# Design review of a minibinder against the viral protein B-129

A phenylalanine on a loop marked one edge of the binding site on B-129, an uncharacterized protein from Sulfolobus spindle-shape virus 1. Beside it lay a largely hydrophobic helical surface, bordered by charged residues. All structures and binding changes described here were predicted by computation, and none was measured.

Target sequence: MTESDVDSGSKKYLSNHKGIFIHVTLEELKRYHQLTPEQKRLIRAIVKTLIHNPQLLDESSYLYRLLASKAISQFVCPLCLMPFSSSVSLKQHIRYTEHTKVCPVCKKEFTSTDSALDHVCKKHNICVS

Starting binder, 77 residues: SEEEEDRRKLIRNLKEALRDFFRERKIILDWLRKNGPYSPEGRRKVRELREAYDRFEVKVAAIVFDYLEKEEARRRQ

Predicted starting complex, target first:
């Protein structure tokens, strides 16, 4: 995108047409279409979270920790971010572990672990899998 | 450390992508607020907004999976 990409007489006209700031390459697009449905669901959840909670990039390790745990296993507790080898072990952890009843994303307080998990799933699209 | 650098790159790239998306979205939404969505040009702007969301999703995917691949490679060592 240099000044030589267009006729110098047309430079102002192309400026008026250019309202695109978020760019993707053909390679990025091809890679995206090769993702599994589960991978796309993860990306859509992250996108939604970032749009509604951009401050997470400034001060919170939640997003980084979520991604690190998802690299280990698809079965991750949304509250403490520990990865598990199976759905069964994740469910046992949720049932038997006392968590704080505070949303790790927005810090809202709840009366139970179940209501905190429901909130994180419905509001932040990060659900028990 | 290499892990800390990969984390900083992930965050920096996501910040840049989000900033670019918000900038593009704001321009489109400002136009729609003034002119409405129902004319042929308005329908084009609504399509442009949808396309901006789609490009943001593709970019976030590229950034996230670049990071996840590096984390996976580190764990295999």
């Amino acid at each position: 995108m240099t000044e030589s990409d267009v006729d110098s007489g047309s430079k102002k006209y192309l400026s008026n047409h250019k309202g695109i700031f978020i760019h993707v390459t053909l390679e990025e697009l091809k890679r995206y279409h090769q993702l599994t449905p589960e991978q796309k669901r993860l990306i859509r959840a992250i996108v939604k979270t970032l749009i509604h909670n951009p401050q997470l990039l400034d001060e919170s390790s939640y997003l980084y920790r979520l991604l690190a745990s998802k690299a280990i296993s698809q079965f991750v507790c949304p509250l403490c971010l520990m990865p598990f080898s199976s759905s069964v072990s994740l469910k046992q952890h949720i049932r038997y572990t006392e968590h704080t009843k505070v949303c790790p994303v927005c810090k809202k307080e709840f009366t139970s672990t179940d209501s905190a998990l429901d909130h994180v799933c419905k509001k932040h699209n990060i659900c028990v899998s | 450390s290499e892990e800390e650098e990969d984390r900083r790159k992930l965050i920096r790239n996501l910040k840049e992508a989000l900033r670019d998306f918000f900038r593009e979205r704001k321009i489109i939404l400002d136009w729609l607020r003034k002119n409405g969505p129902y004319s042929p040009e308005g329908r084009r702007k609504v399509r442009e907004l949808r396309e901006a969301y789609d490009r943001f999703e593709v970019k976030v995917a590229a950034i996230v999976f670049d990071y996840l691949e590096k984390e996976e490679a580190r764990r295999r060592q």

Both binder helices lay across the site. The first ran from target Y64 past L57 and I51 to that phenylalanine, F21, while the second covered target Y32, I43 and V47.

1. F56->I shrank a second-helix side chain that rested against target I22, V47 and I51. It left the predicted hold on the target about as it was, and the starting design was retained. Isoleucine reached only V47, though new contacts elsewhere, such as binder L14 with target L50, may have compensated.

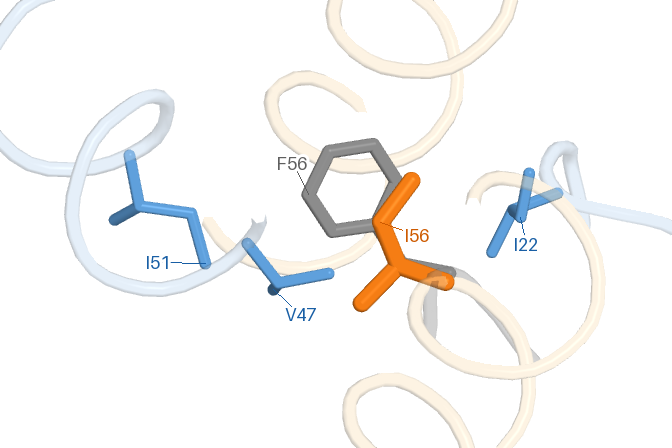
F56->I is shown with the old side chain in gray, the new one in orange, and target I22, V47 and I51 in blue. Dashes in these pictures mark polar contacts in a single prediction; the text goes by what most predictions agree on, which may be fewer bonds.

2. S39->G altered a residue in the binder's loop that had no lasting contact with the target. The variant was much like the starting design in modelled binding and was set aside. Glycine made no contact either, which probably explained the indifference.

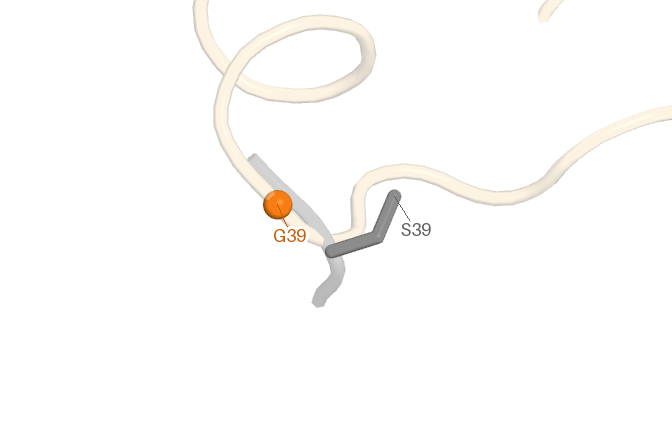
S39->G is shown, with no target residue near enough to draw.

3. R7->E/A17->P/F65->L changed binder R7, which touched target Y64; A17, which grazed target I22; and F65, which met target L35, Q39 and I43. The combination was predicted to be affinity-neutral and was not kept. E7 added target S60, P17 still grazed I22, and L65 lay against target R31 and L35. Proline usually strains a helix, but any such cost could not be separated from the other edits.

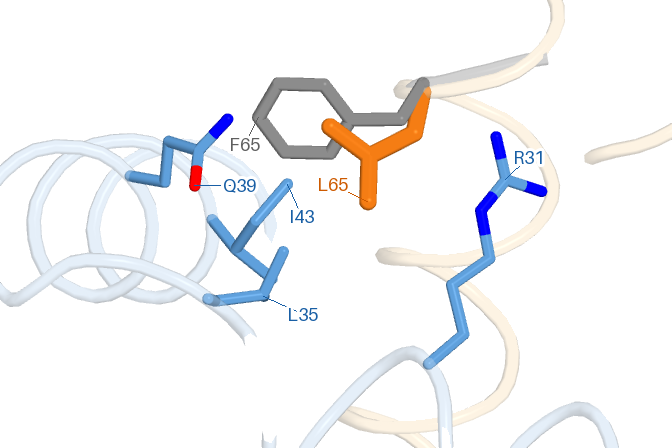
F65->L is shown with target R31, L35, Q39 and I43.

4. V64->I enlarged a second-helix residue seated among target I43, I46 and L67. With it applied, binding was expected to strengthen slightly, and this became the best design so far. Isoleucine kept the same neighbors and perhaps filled the hydrophobic space more fully, although some outlying contacts, including binder L68 with target A71, disappeared.

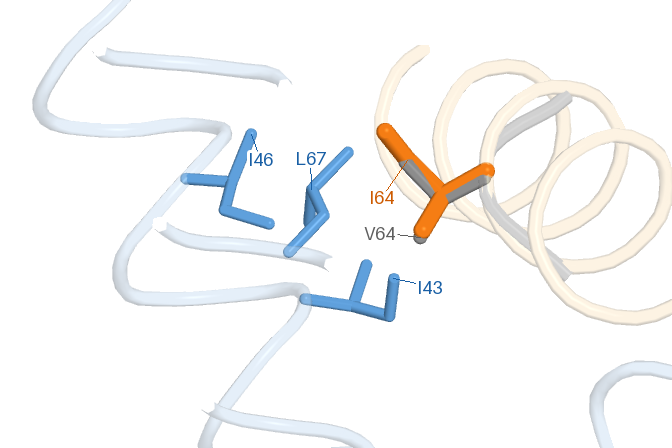
V64->I is shown with target I43, I46 and L67.

5. D20->W replaced a first-helix acid lying against target F21 and I22. Placed in the best design so far, it seemed inconsequential for predicted binding and was dropped. Tryptophan touched the same loop residues, while binder F56 lost target I22, so the larger ring apparently brought no net benefit.

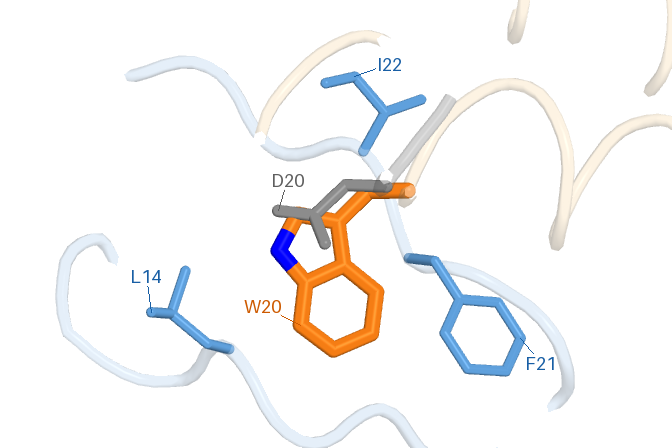
D20->W is shown with target L14, F21 and I22.

6. I27->F/S39->G/I64->V changed first-helix I27, which touched target F21, along with the free loop serine and I64, which met target I43, I46 and L67. The computed grip stayed about the same, so the I64 design remained in place. F27 lay against target G19, V64 kept its predecessor's neighbors, and binder L14 gained target L50. Small opposing effects may have cancelled.

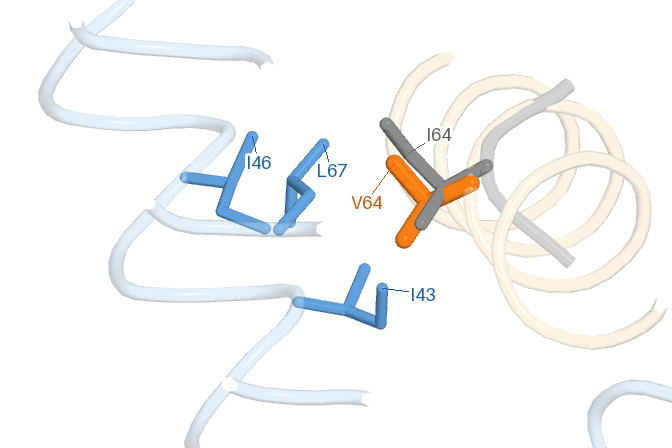
I64->V is shown with target I43, I46 and L67.

7. R7->Q/R23->K/L68->F edited binder residues that touched target Y64, F21 and L67, respectively. In predicted binding the variant was about level with the best design so far, and it was not adopted. Q7 hydrogen-bonded to Y64, K23 stayed on F21, and F68 reached target L42, K70 and A71. Binder I64 lost target I46, suggesting that contacts had partly been traded.

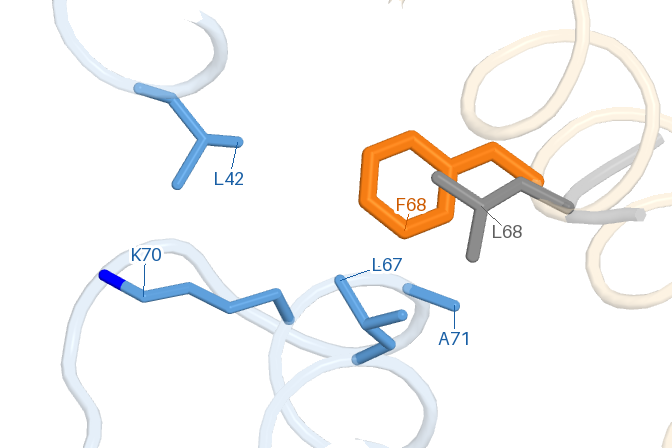
L68->F is shown with target L42, L67, K70 and A71.

8. R23->L/A62->L/E69->N altered binder R23 beside target F21, A62 beside target E28, and E69, which formed a salt bridge with target R31. The prediction classed the set as slightly affinity-reducing, and it was discarded. L23 kept F21 and L62 touched both E28 and R31, but N69 had no stable partner. The lost salt bridge or the placement of leucine among charges could have been responsible, though neither was tested alone.

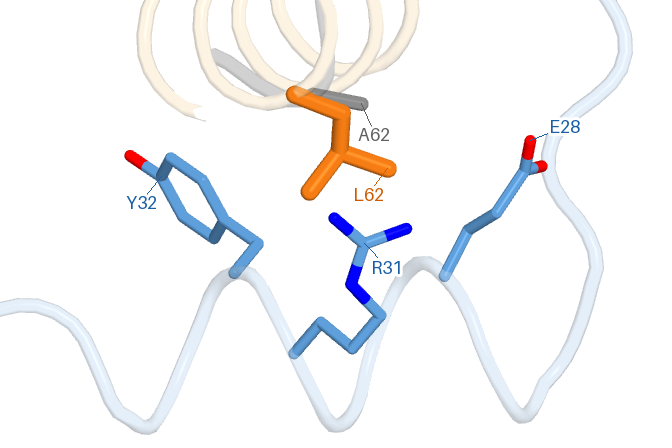
A62->L is shown with target E28, R31 and Y32.

9. R7->E/D20->I/R23->Q changed the first helix, where R7 met target Y64, D20 met target F21 and I22, and R23 also met F21. With these edits, binding was expected to persist essentially unchanged, and none was carried forward. E7 and I20 kept the old partners, Q23 disengaged, and binder E24 lost its hydrogen bonds to the target loop. A new salt bridge from binder D54 to target K12 may have offset the losses.

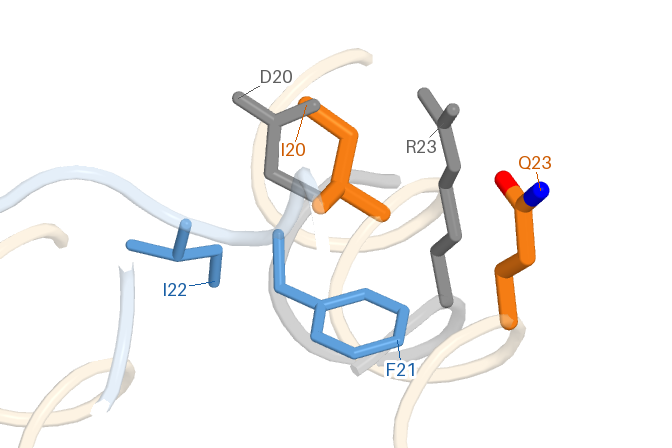
D20->I/R23->Q is shown with target F21 and I22.

10. R7->Q, now alone, removed the charge from the binder residue next to target Y64. It appeared to matter little for modelled binding and was not retained. Glutamine still leaned on the tyrosine, suggesting that this contact did not require a positive charge.

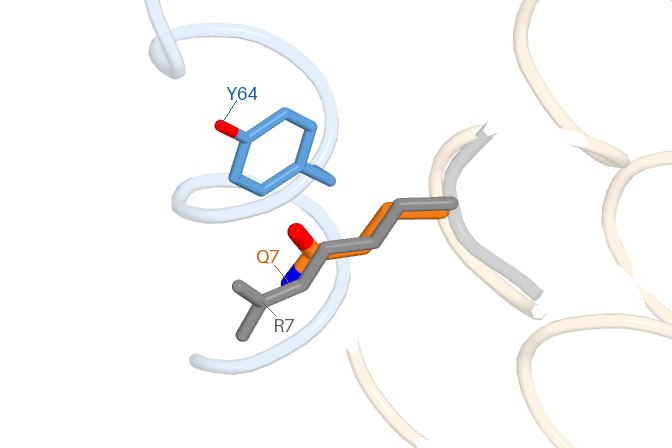
R7->Q is shown with target Y64.

11. R43->K exchanged basic residues at a second-helix position with no persistent target contact. It left the predicted hold much as before, and the best design so far stood. Lysine also stayed out of the interface, so the conservative swap probably had little to act on.

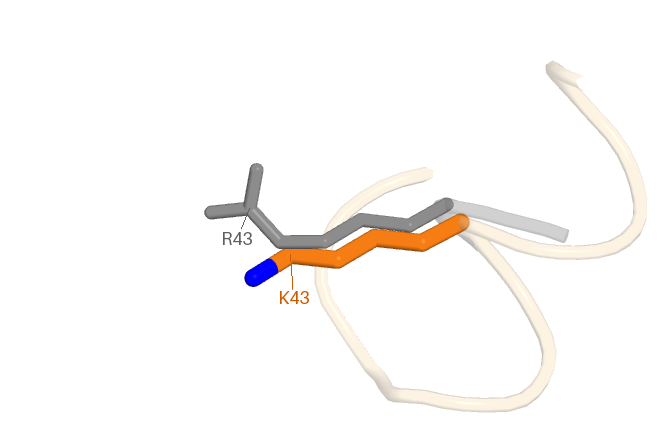
R43->K is shown, with no target residue near enough to draw.

12. F65->L, by itself this time, removed the second-helix ring that lay against target L35, Q39 and I43. The variant was computed to bind about as well as the best design so far and was set aside. Leucine again settled against target R31 and L35, so a smaller hydrophobic side chain seemed adequate here.

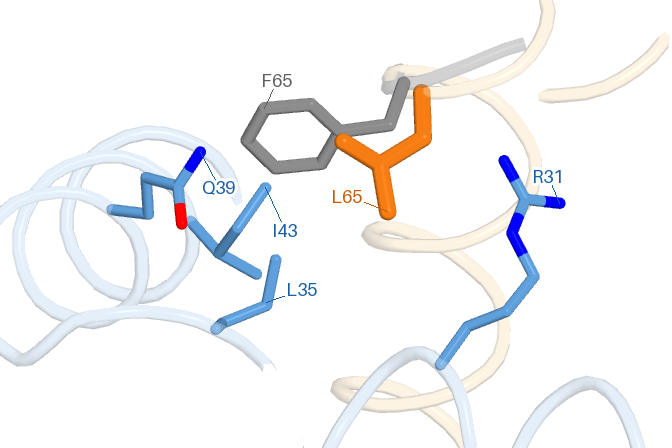
F65->L is shown with target R31, L35, Q39 and I43.

13. E24->S shortened a first-helix residue that touched target G19, I20 and F21 and hydrogen-bonded to the backbone of target F21 and I22. Its predicted classification was affinity-neutral, and glutamate stayed. Serine preserved only the bond to F21. New contacts from binder E48 and E51 to target H17 possibly made up the difference.

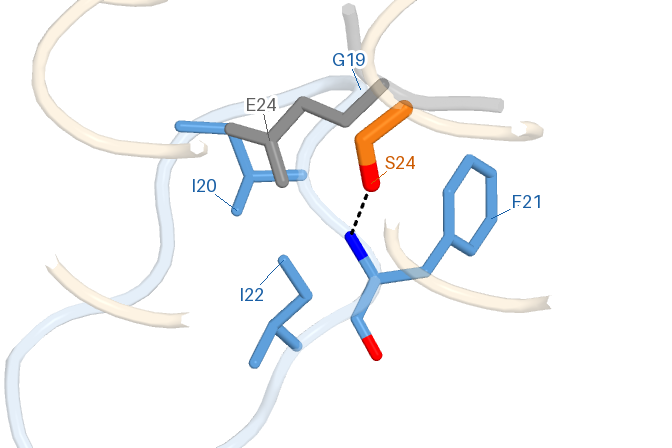
E24->S is shown with target G19, I20, F21 and I22.

14. E3->K/I27->F/I64->V reversed the charge of first-helix E3, which had no steady partner, and again changed I27, beside target F21, and I64, among target I43, I46 and L67. With these applied, binding was expected to strengthen, and the variant became the best design so far. K3 remained free, F27 met target K18 and G19, and V64 kept I43 and L67. Elsewhere, binder R7 gained a backbone hydrogen bond to target Y64, and binder L14 and F65 reached target L50 and L42, respectively. Variant 6 had shared I27->F/I64->V without a gain, which hinted at an indirect role for K3 in this combination, but the contacts did not establish one.

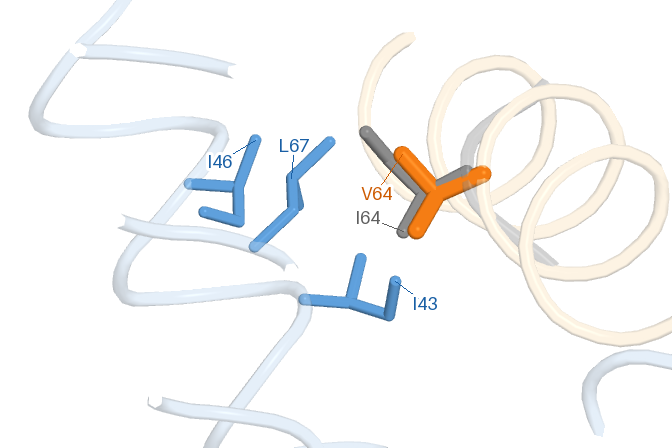
I64->V is shown with target I43, I46 and L67.

15. R8->E reversed the charge of a first-helix residue that only brushed target Y64. Placed in the best design so far, it seemed slightly favorable to predicted binding and was kept. Glutamate also just brushed Y64, so direct contact did not explain the gain. Reduced repulsion within this basic stretch of the binder was one possibility.

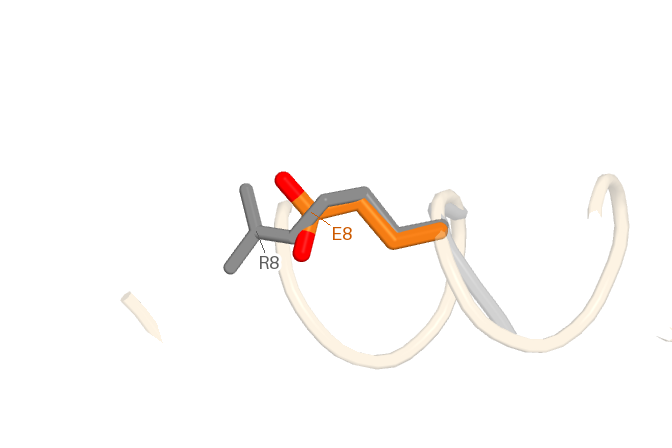
R8->E is shown, with no target residue near enough to draw.

The best design overall was variant 15: SEKEEDREKLIRNLKEALRDFFRERKFILDWLRKNGPYSPEGRRKVRELREAYDRFEVKVAAIVFDYLEKEEARRRQ

It differed from the start by E3->K/R8->E/I27->F, position 64 having returned to valine. Its predicted binding was far better than that of the starting design, and its interface was modelled with confidence.

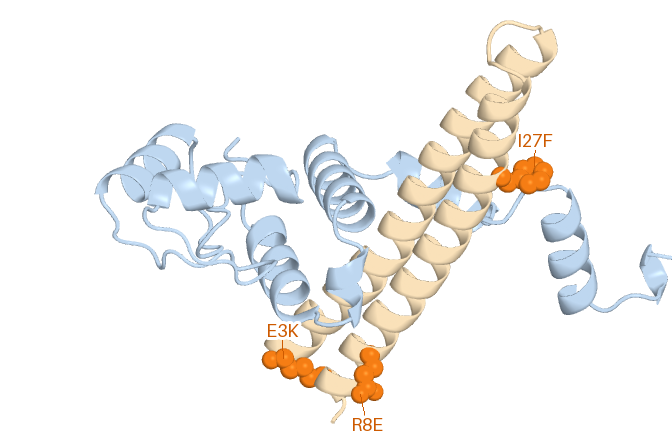
The final complex is shown with the target in pale blue, the binder in pale orange, and the side chains changed by E3->K/R8->E/I27->F as orange spheres.

For this target, the predictions favored a broad hydrophobic face spread over two helices. Binder I11, L14, L18, F21 and F22 covered the target's L50, I51, P54 and L57, while binder F56, V58, V60, A61, V64 and F65 covered the surface around target Y32, I43, V47 and L67. Size had some latitude: isoleucine served at binder position 56, leucine at 65, and either valine or isoleucine at 64. Most of the remaining core was never varied.

Around that face, the favored design paired opposite charges: binder K15 with target D58, E57 with target R44, K59 with target E28, and D66 and E69 with target R31. Binder E24, R55 and K59 hydrogen-bonded to the backbone of the target loop, with binder F27 beside target G19. The predictions also preferred K3 together with F27 and V64, and then an acid at binder position 8, although positions 3 and 8 made little or no contact.

Added bulk at binder positions 20 and 68 brought no evident predicted gain. The change to avoid was R23->L/A62->L/E69->N, which put a leucine beside target E28 and R31, gave up a salt bridge to R31, and slightly weakened predicted binding.